The target, a DUF1048 domain-containing protein from Actinomycetes (possibly just one domain of it): MFVTDMIEQKKHFKRYKARKEQLPKPYRKVMDAVERYFWNFASAKGDSVLRLLDDTLDLMEQAAADSTAIRDIVGDDPVEFAEELMRNYPETLWIDKERERLTKTINGIAGDHDDRGPAAR

The starting nanobody, numbered sequentially along its chain like the target: QVQLVESGGGLVQAGGSLRLSCAASGFISNVFATRWYRQAPGKEREWVAAIMSGSGNTYYADSVKGRFTISRDNAKNTVYLQMNSLKPEDTAVYYCNVNGRRPGRGLYDYWGQGTQVTVSA

The site was mostly helical. It combined the target's hydrophobic L59, I73, F81, L85, Y89 and P90 with its polar R51, D55, D58, D72, E84, R87 and N88, and the nanobody met it with all three CDR loops and some framework. All structures and outcomes here were computed, not measured. Each variant was built on the parent sequence, the best design up to that point.

## Variant 1: position 59

In simulations, mutating Y to W at position 59 made predicted binding less favorable than the parent's. This CDR2 tyrosine had hydrogen-bonded to target R51 and rested against target Y89 and P90. Tryptophan is bulkier and lacks the hydroxyl, and either could matter, but the variant could not be placed reliably.

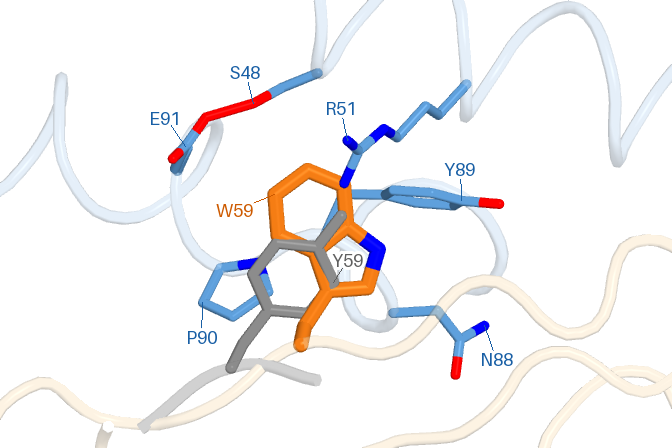
Y to W at position 59 near target R51, Y89 and P90, with the old side chain gray, the new one orange and target residues blue. In every panel, a dashed line is a polar contact in that particular model; the description keeps to bonds found in a majority of the models.

## Variant 2: position 54

The modeled complex suggested that G to A at position 54 loosened binding. This CDR2 glycine had no steady target contact and the variant's placement was uncertain, so contacts did not explain the loss.

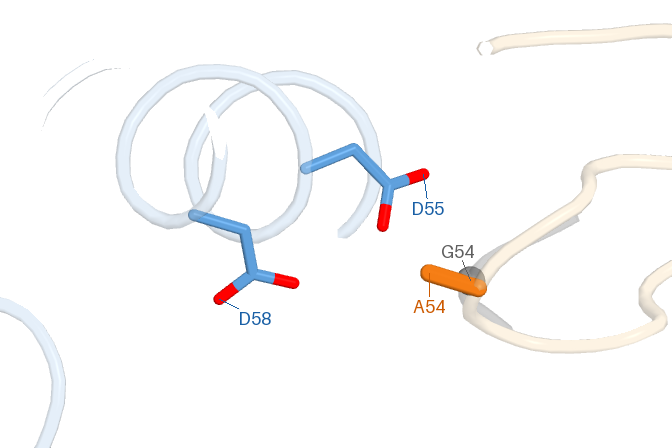
G to A at position 54, overlaid on the parent's pose near target D55 and D58.

## Variant 3: positions 33, 52 and 57

With A to S at position 33, M to Y at 52 and N to Y at 57, binding was expected to be weaker than the parent's. Binder A33 had sat against target N88, binder M52 against target N88 and Y89, and binder N57 had grazed target R51. No dependable arrangement emerged, and no single mutation could be blamed.

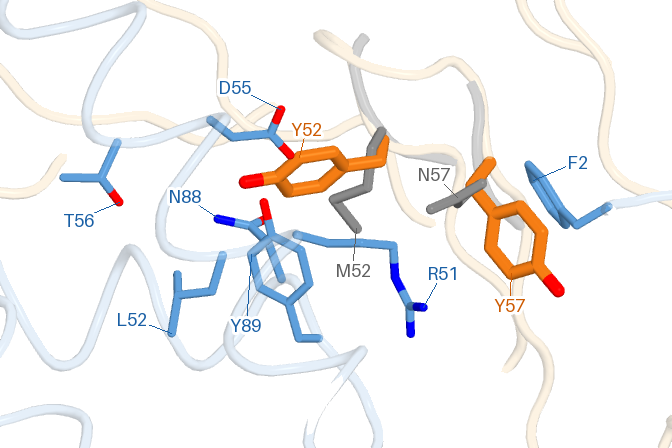
M to Y at position 52 and N to Y at 57, overlaid on the parent's pose near target R51, N88 and Y89.

## Variant 4: position 35

After R to N at position 35, predicted engagement of the target waned. The CDR1 arginine had hydrogen-bonded to the backbone of target R87. The shorter asparagine may not have reached it, though the variant's geometry was unresolved.

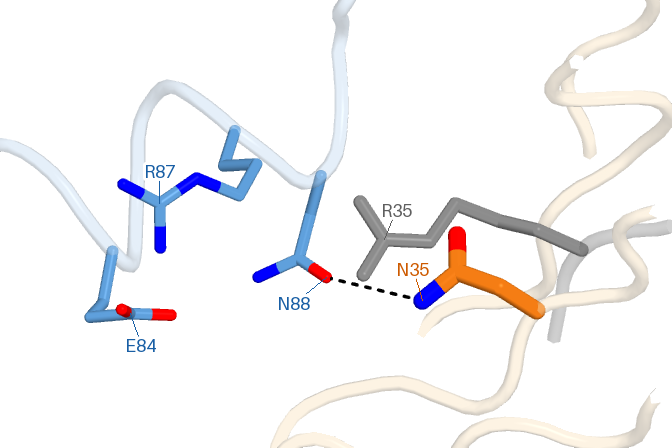
R to N at position 35 near target E84, R87 and N88.

## Variant 5: position 32

The variant with F to K at position 32 was predicted to bind less favorably than the parent. The CDR1 ring had nestled among target D55, L85, N88 and Y89. The variant had no trustworthy placement, but burying a charge against leucine and tyrosine was plausibly costly.

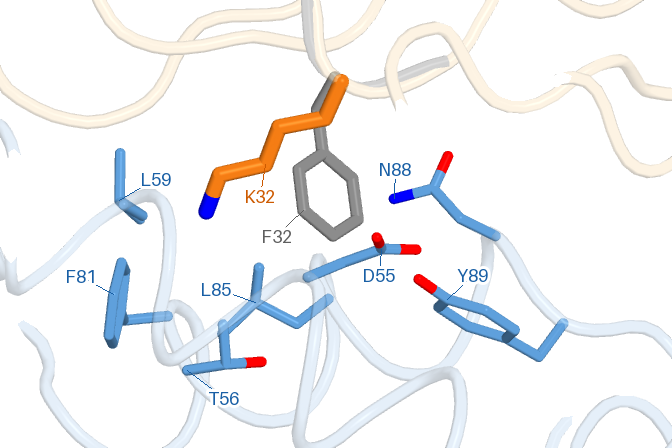
F to K at position 32, overlaid on the parent's pose near target D55, L85, N88 and Y89.

## Variant 6: position 33

The modeled complex suggested that A to N at position 33 loosened binding. The alanine had lain against target N88, perhaps leaving little room for a larger, polar group. The new contacts could not be established.

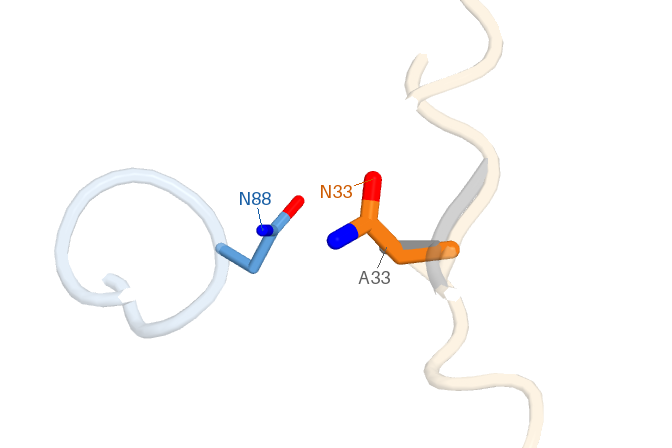
A to N at position 33, overlaid on the parent's pose beside target N88.

## Variant 7: positions 101, 104 and 107

For R to K at position 101, G to N at 104 and L to W at 107, expected binding was weaker than the parent's. In CDR3, R101 and G104 had only brushed target T68 and D72, respectively, while L107 lay against target F81, E84 and L85. Tryptophan may have crowded that patch, but it was not tested alone and the complex was poorly defined.

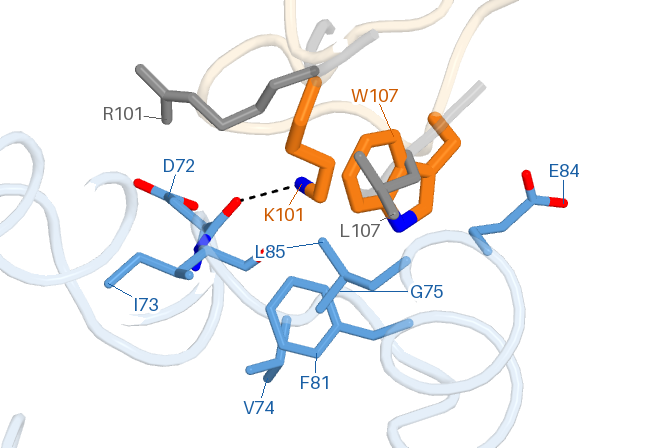
R to K at position 101 and L to W at 107 near target D72, I73, F81 and L85.

## Variant 8: position 106

With G to N at position 106, computed engagement declined. The glycine had made a backbone-to-backbone hydrogen bond with target D72. Glycine permits backbone angles that other residues resist, which this bond may have needed, though the variant's position was uncertain.

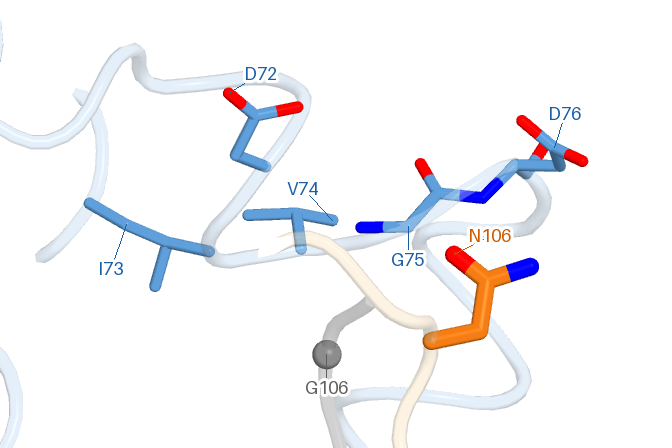
G to N at position 106, overlaid on the parent's pose near target D72 to D76.

## Variant 9: position 101

In simulations, R to V at position 101 gave more favorable predicted binding than the parent's. Where arginine had skimmed target T68, valine settled against target L59 and I73, suggesting that a compact hydrophobic group suited this spot. Binder P103 also gained contact with target D72, while binder N99 lost its hydrogen bond to target E84. This variant became the parent sequence.

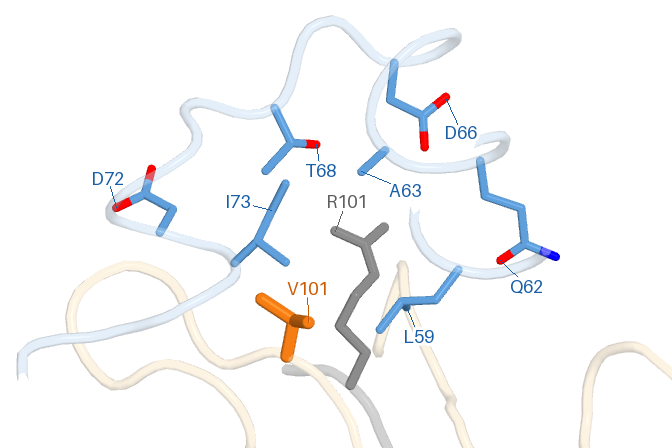
R to V at position 101 near target L59, T68 and I73.

## Variant 10: positions 54, 105 and 107

The model suggested that G to A at position 54, R to H at 105 and L to F at 107 together loosened binding greatly. Binder G54 and R105 had been marginal contacts, whereas L107 had lain against target F81, E84 and L85. A ring there may have fitted poorly, but the variant lacked a reliable placement, and the alanine had already been unfavorable alone.

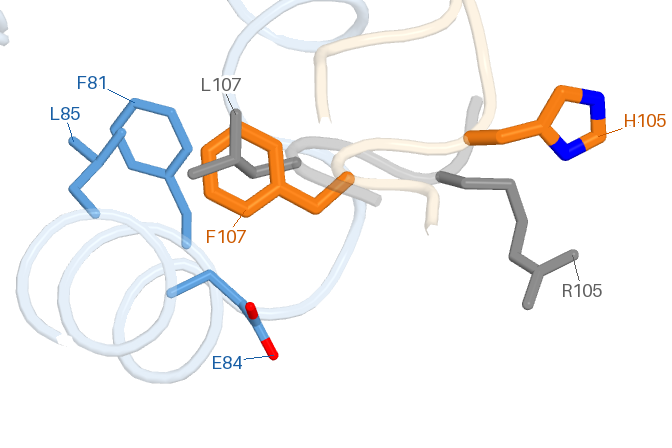
L to F at position 107 and R to H at 105, with target F81, E84 and L85.

## Variant 11: positions 32, 101 and 103

With F to I at position 32, V to Y at 101 and P to S at 103, binding was expected to be far weaker than the parent's. Binder F32 and V101 had both contacted target L59, and binder P103 had met target D72. Reshaping two hydrophobic contacts at once may have spoiled the fit, but no credible arrangement emerged to show it.

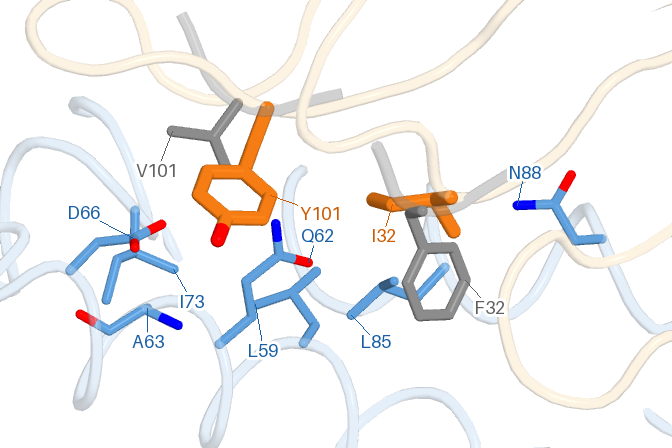
F to I at position 32 and V to Y at 101 near target L59, I73 and L85.

## Variant 12: positions 105, 106 and 109

After R to S at position 105, G to S at 106 and D to R at 109, predicted engagement fell sharply. Binder R105 and G106 had only lightly touched the target, and binder D109 had sat near the like-charged target E84. Reversing that charge looked helpful on paper, but any benefit was hidden in the combination, whose geometry was unresolved.

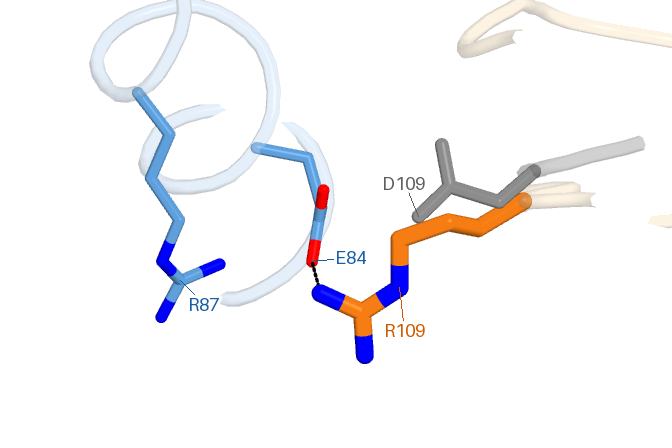
D to R at position 109 near target E84 and R87.

## Variant 13: positions 30, 52 and 55

The variant with N to L at position 30, M to Y at 52 and S to D at 55 was predicted to bind less favorably than the parent. The leucine made firmer contact with target Q62, A63 and T68, and the tyrosine added a hydrogen bond to the backbone of target N88. However, binder S55 had hydrogen-bonded to target D55, and its replacement lost that bonding and put a negative charge near target D58. Repulsion may have outweighed the gains.

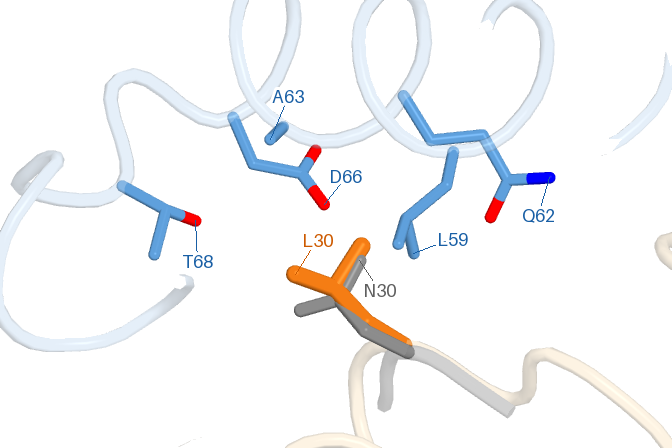
N to L at position 30 near target Q62, A63 and T68.

## Variant 14: positions 35, 54 and 59

The modeled complex suggested that R to P at position 35, G to R at 54 and Y to N at 59 tightened binding. Proline gave up the arginine's hydrogen bond, by then to target N88, while the new R54 lay against the acidic target D58. Binder N59 preserved the hydrogen bond to target R51 and added one to the backbone of target N88. Binder W47 and A50 closed onto target N88, although binder F32, V101 and P103 lost contacts. Credit could not be divided, and all three mutations entered the parent sequence.

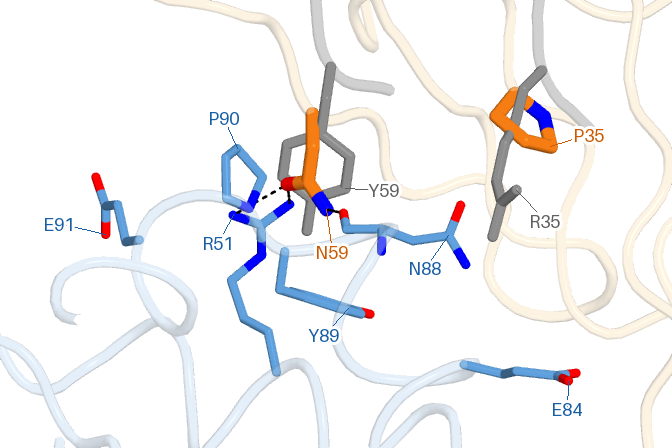
Y to N at position 59 and R to P at 35 near target R51, N88 and Y89.

## Variant 15: position 55

For S to Y at position 55, expected binding was weaker than the parent's. Tyrosine traded serine's hydrogen bond to target D55 for one to target D54. Binder R54 gained a salt bridge with target D58 but neared the like-charged target R19, and binder F32, M52 and N59 each lost an interaction. The large ring probably displaced its neighbors.

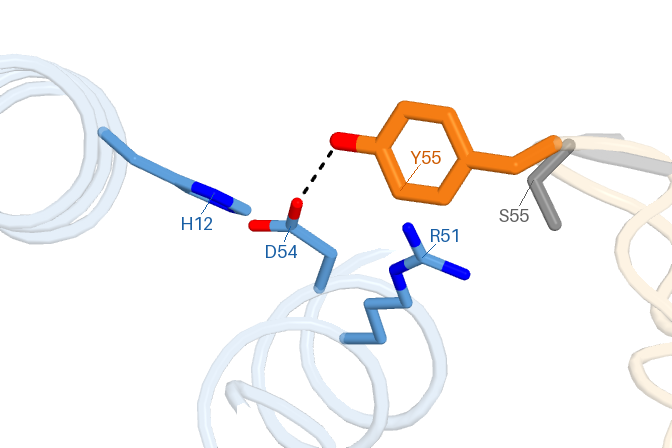
S to Y at position 55 near target R51 and D54, with the parent laid onto the new pose.

## Variant 16: position 103

With P to S at position 103, predicted engagement persisted essentially unchanged. Both residues only grazed target D72, which probably left little to gain or lose. The parent kept its proline.

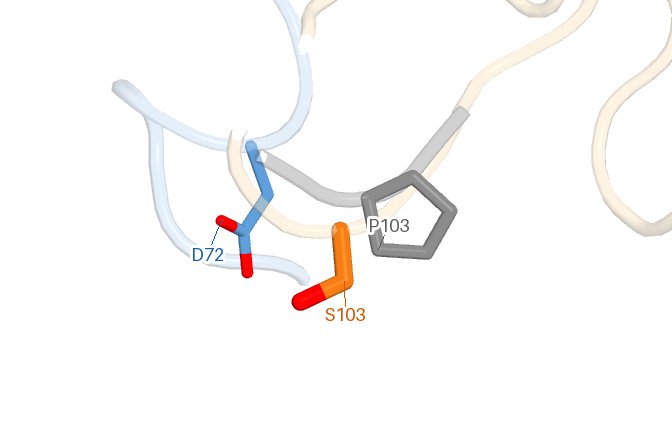
P to S at position 103 beside target D72.

## Variant 17: position 99

In simulations, N to I at position 99 made predicted binding more favorable than the parent's. The CDR3 asparagine had by then only loose contact with target E84 and N88, whereas isoleucine fitted against target E84, perhaps along its nonpolar stem. Binder N30 gained a hydrogen bond to the backbone of target L59, and binder L107 lost contact with target L85. The mutation was kept.

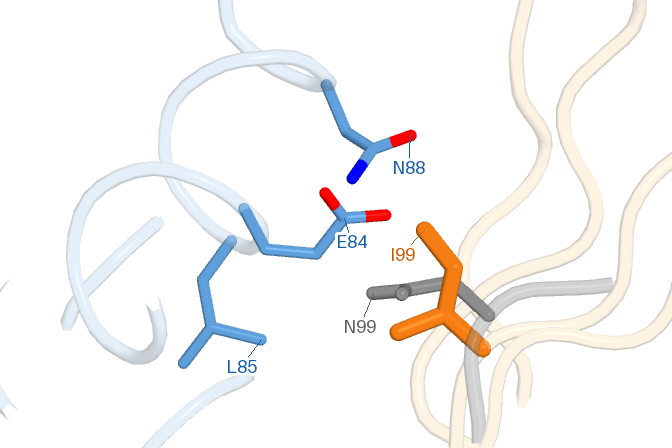
N to I at position 99 near target E84, L85 and N88.

## What this target wants

The last variant was the best overall, carrying binder P35, R54, N59, I99 and V101. It had a confidently modeled interface and was predicted to bind far better than the starting nanobody.

Its sequence: QVQLVESGGGLVQAGGSLRLSCAASGFISNVFATPWYRQAPGKEREWVAAIMSRSGNTNYADSVKGRFTISRDNAKNTVYLQMNSLKPEDTAVYYCNVIGVRPGRGLYDYWGQGTQVTVSA

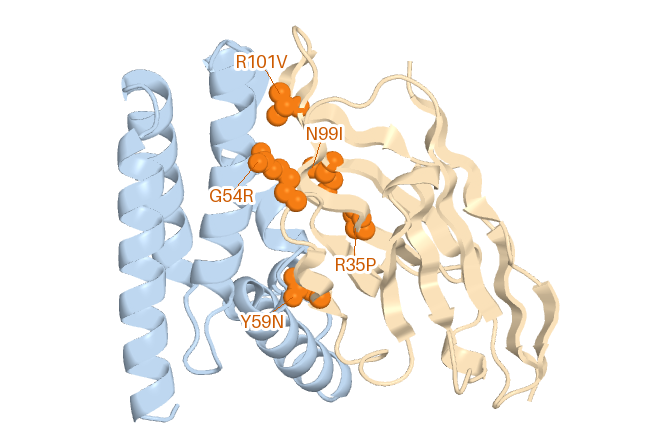
The final complex, with the target pale blue, the binder pale orange and side chains that differ from the start as orange spheres.

The predictions favored hydrophobic binder side chains of the right size: phenylalanine at 32 against target L59 and L85, valine at 101 against target L59 and I73, isoleucine at 99 against target E84, and leucine at 107 against target F81. Binder W47, A50 and M52 gathered around target N88.

At the polar contacts, they favored a small hydrogen-bond donor at binder position 55 for target D55, and glycine at 106, whose backbone bonded to target D72. Asparagine at 59, linking target R51 and N88, and arginine at 54, beside target D58, were supported only together with proline at 35.

They argued against lysine at binder position 32, asparagine at 33, 35 or 106, alanine at 54, tyrosine at 55 and tryptophan at 59. An acid at 55 and aromatic rings at 101 or 107 were also suspect, though these were tried only in combinations.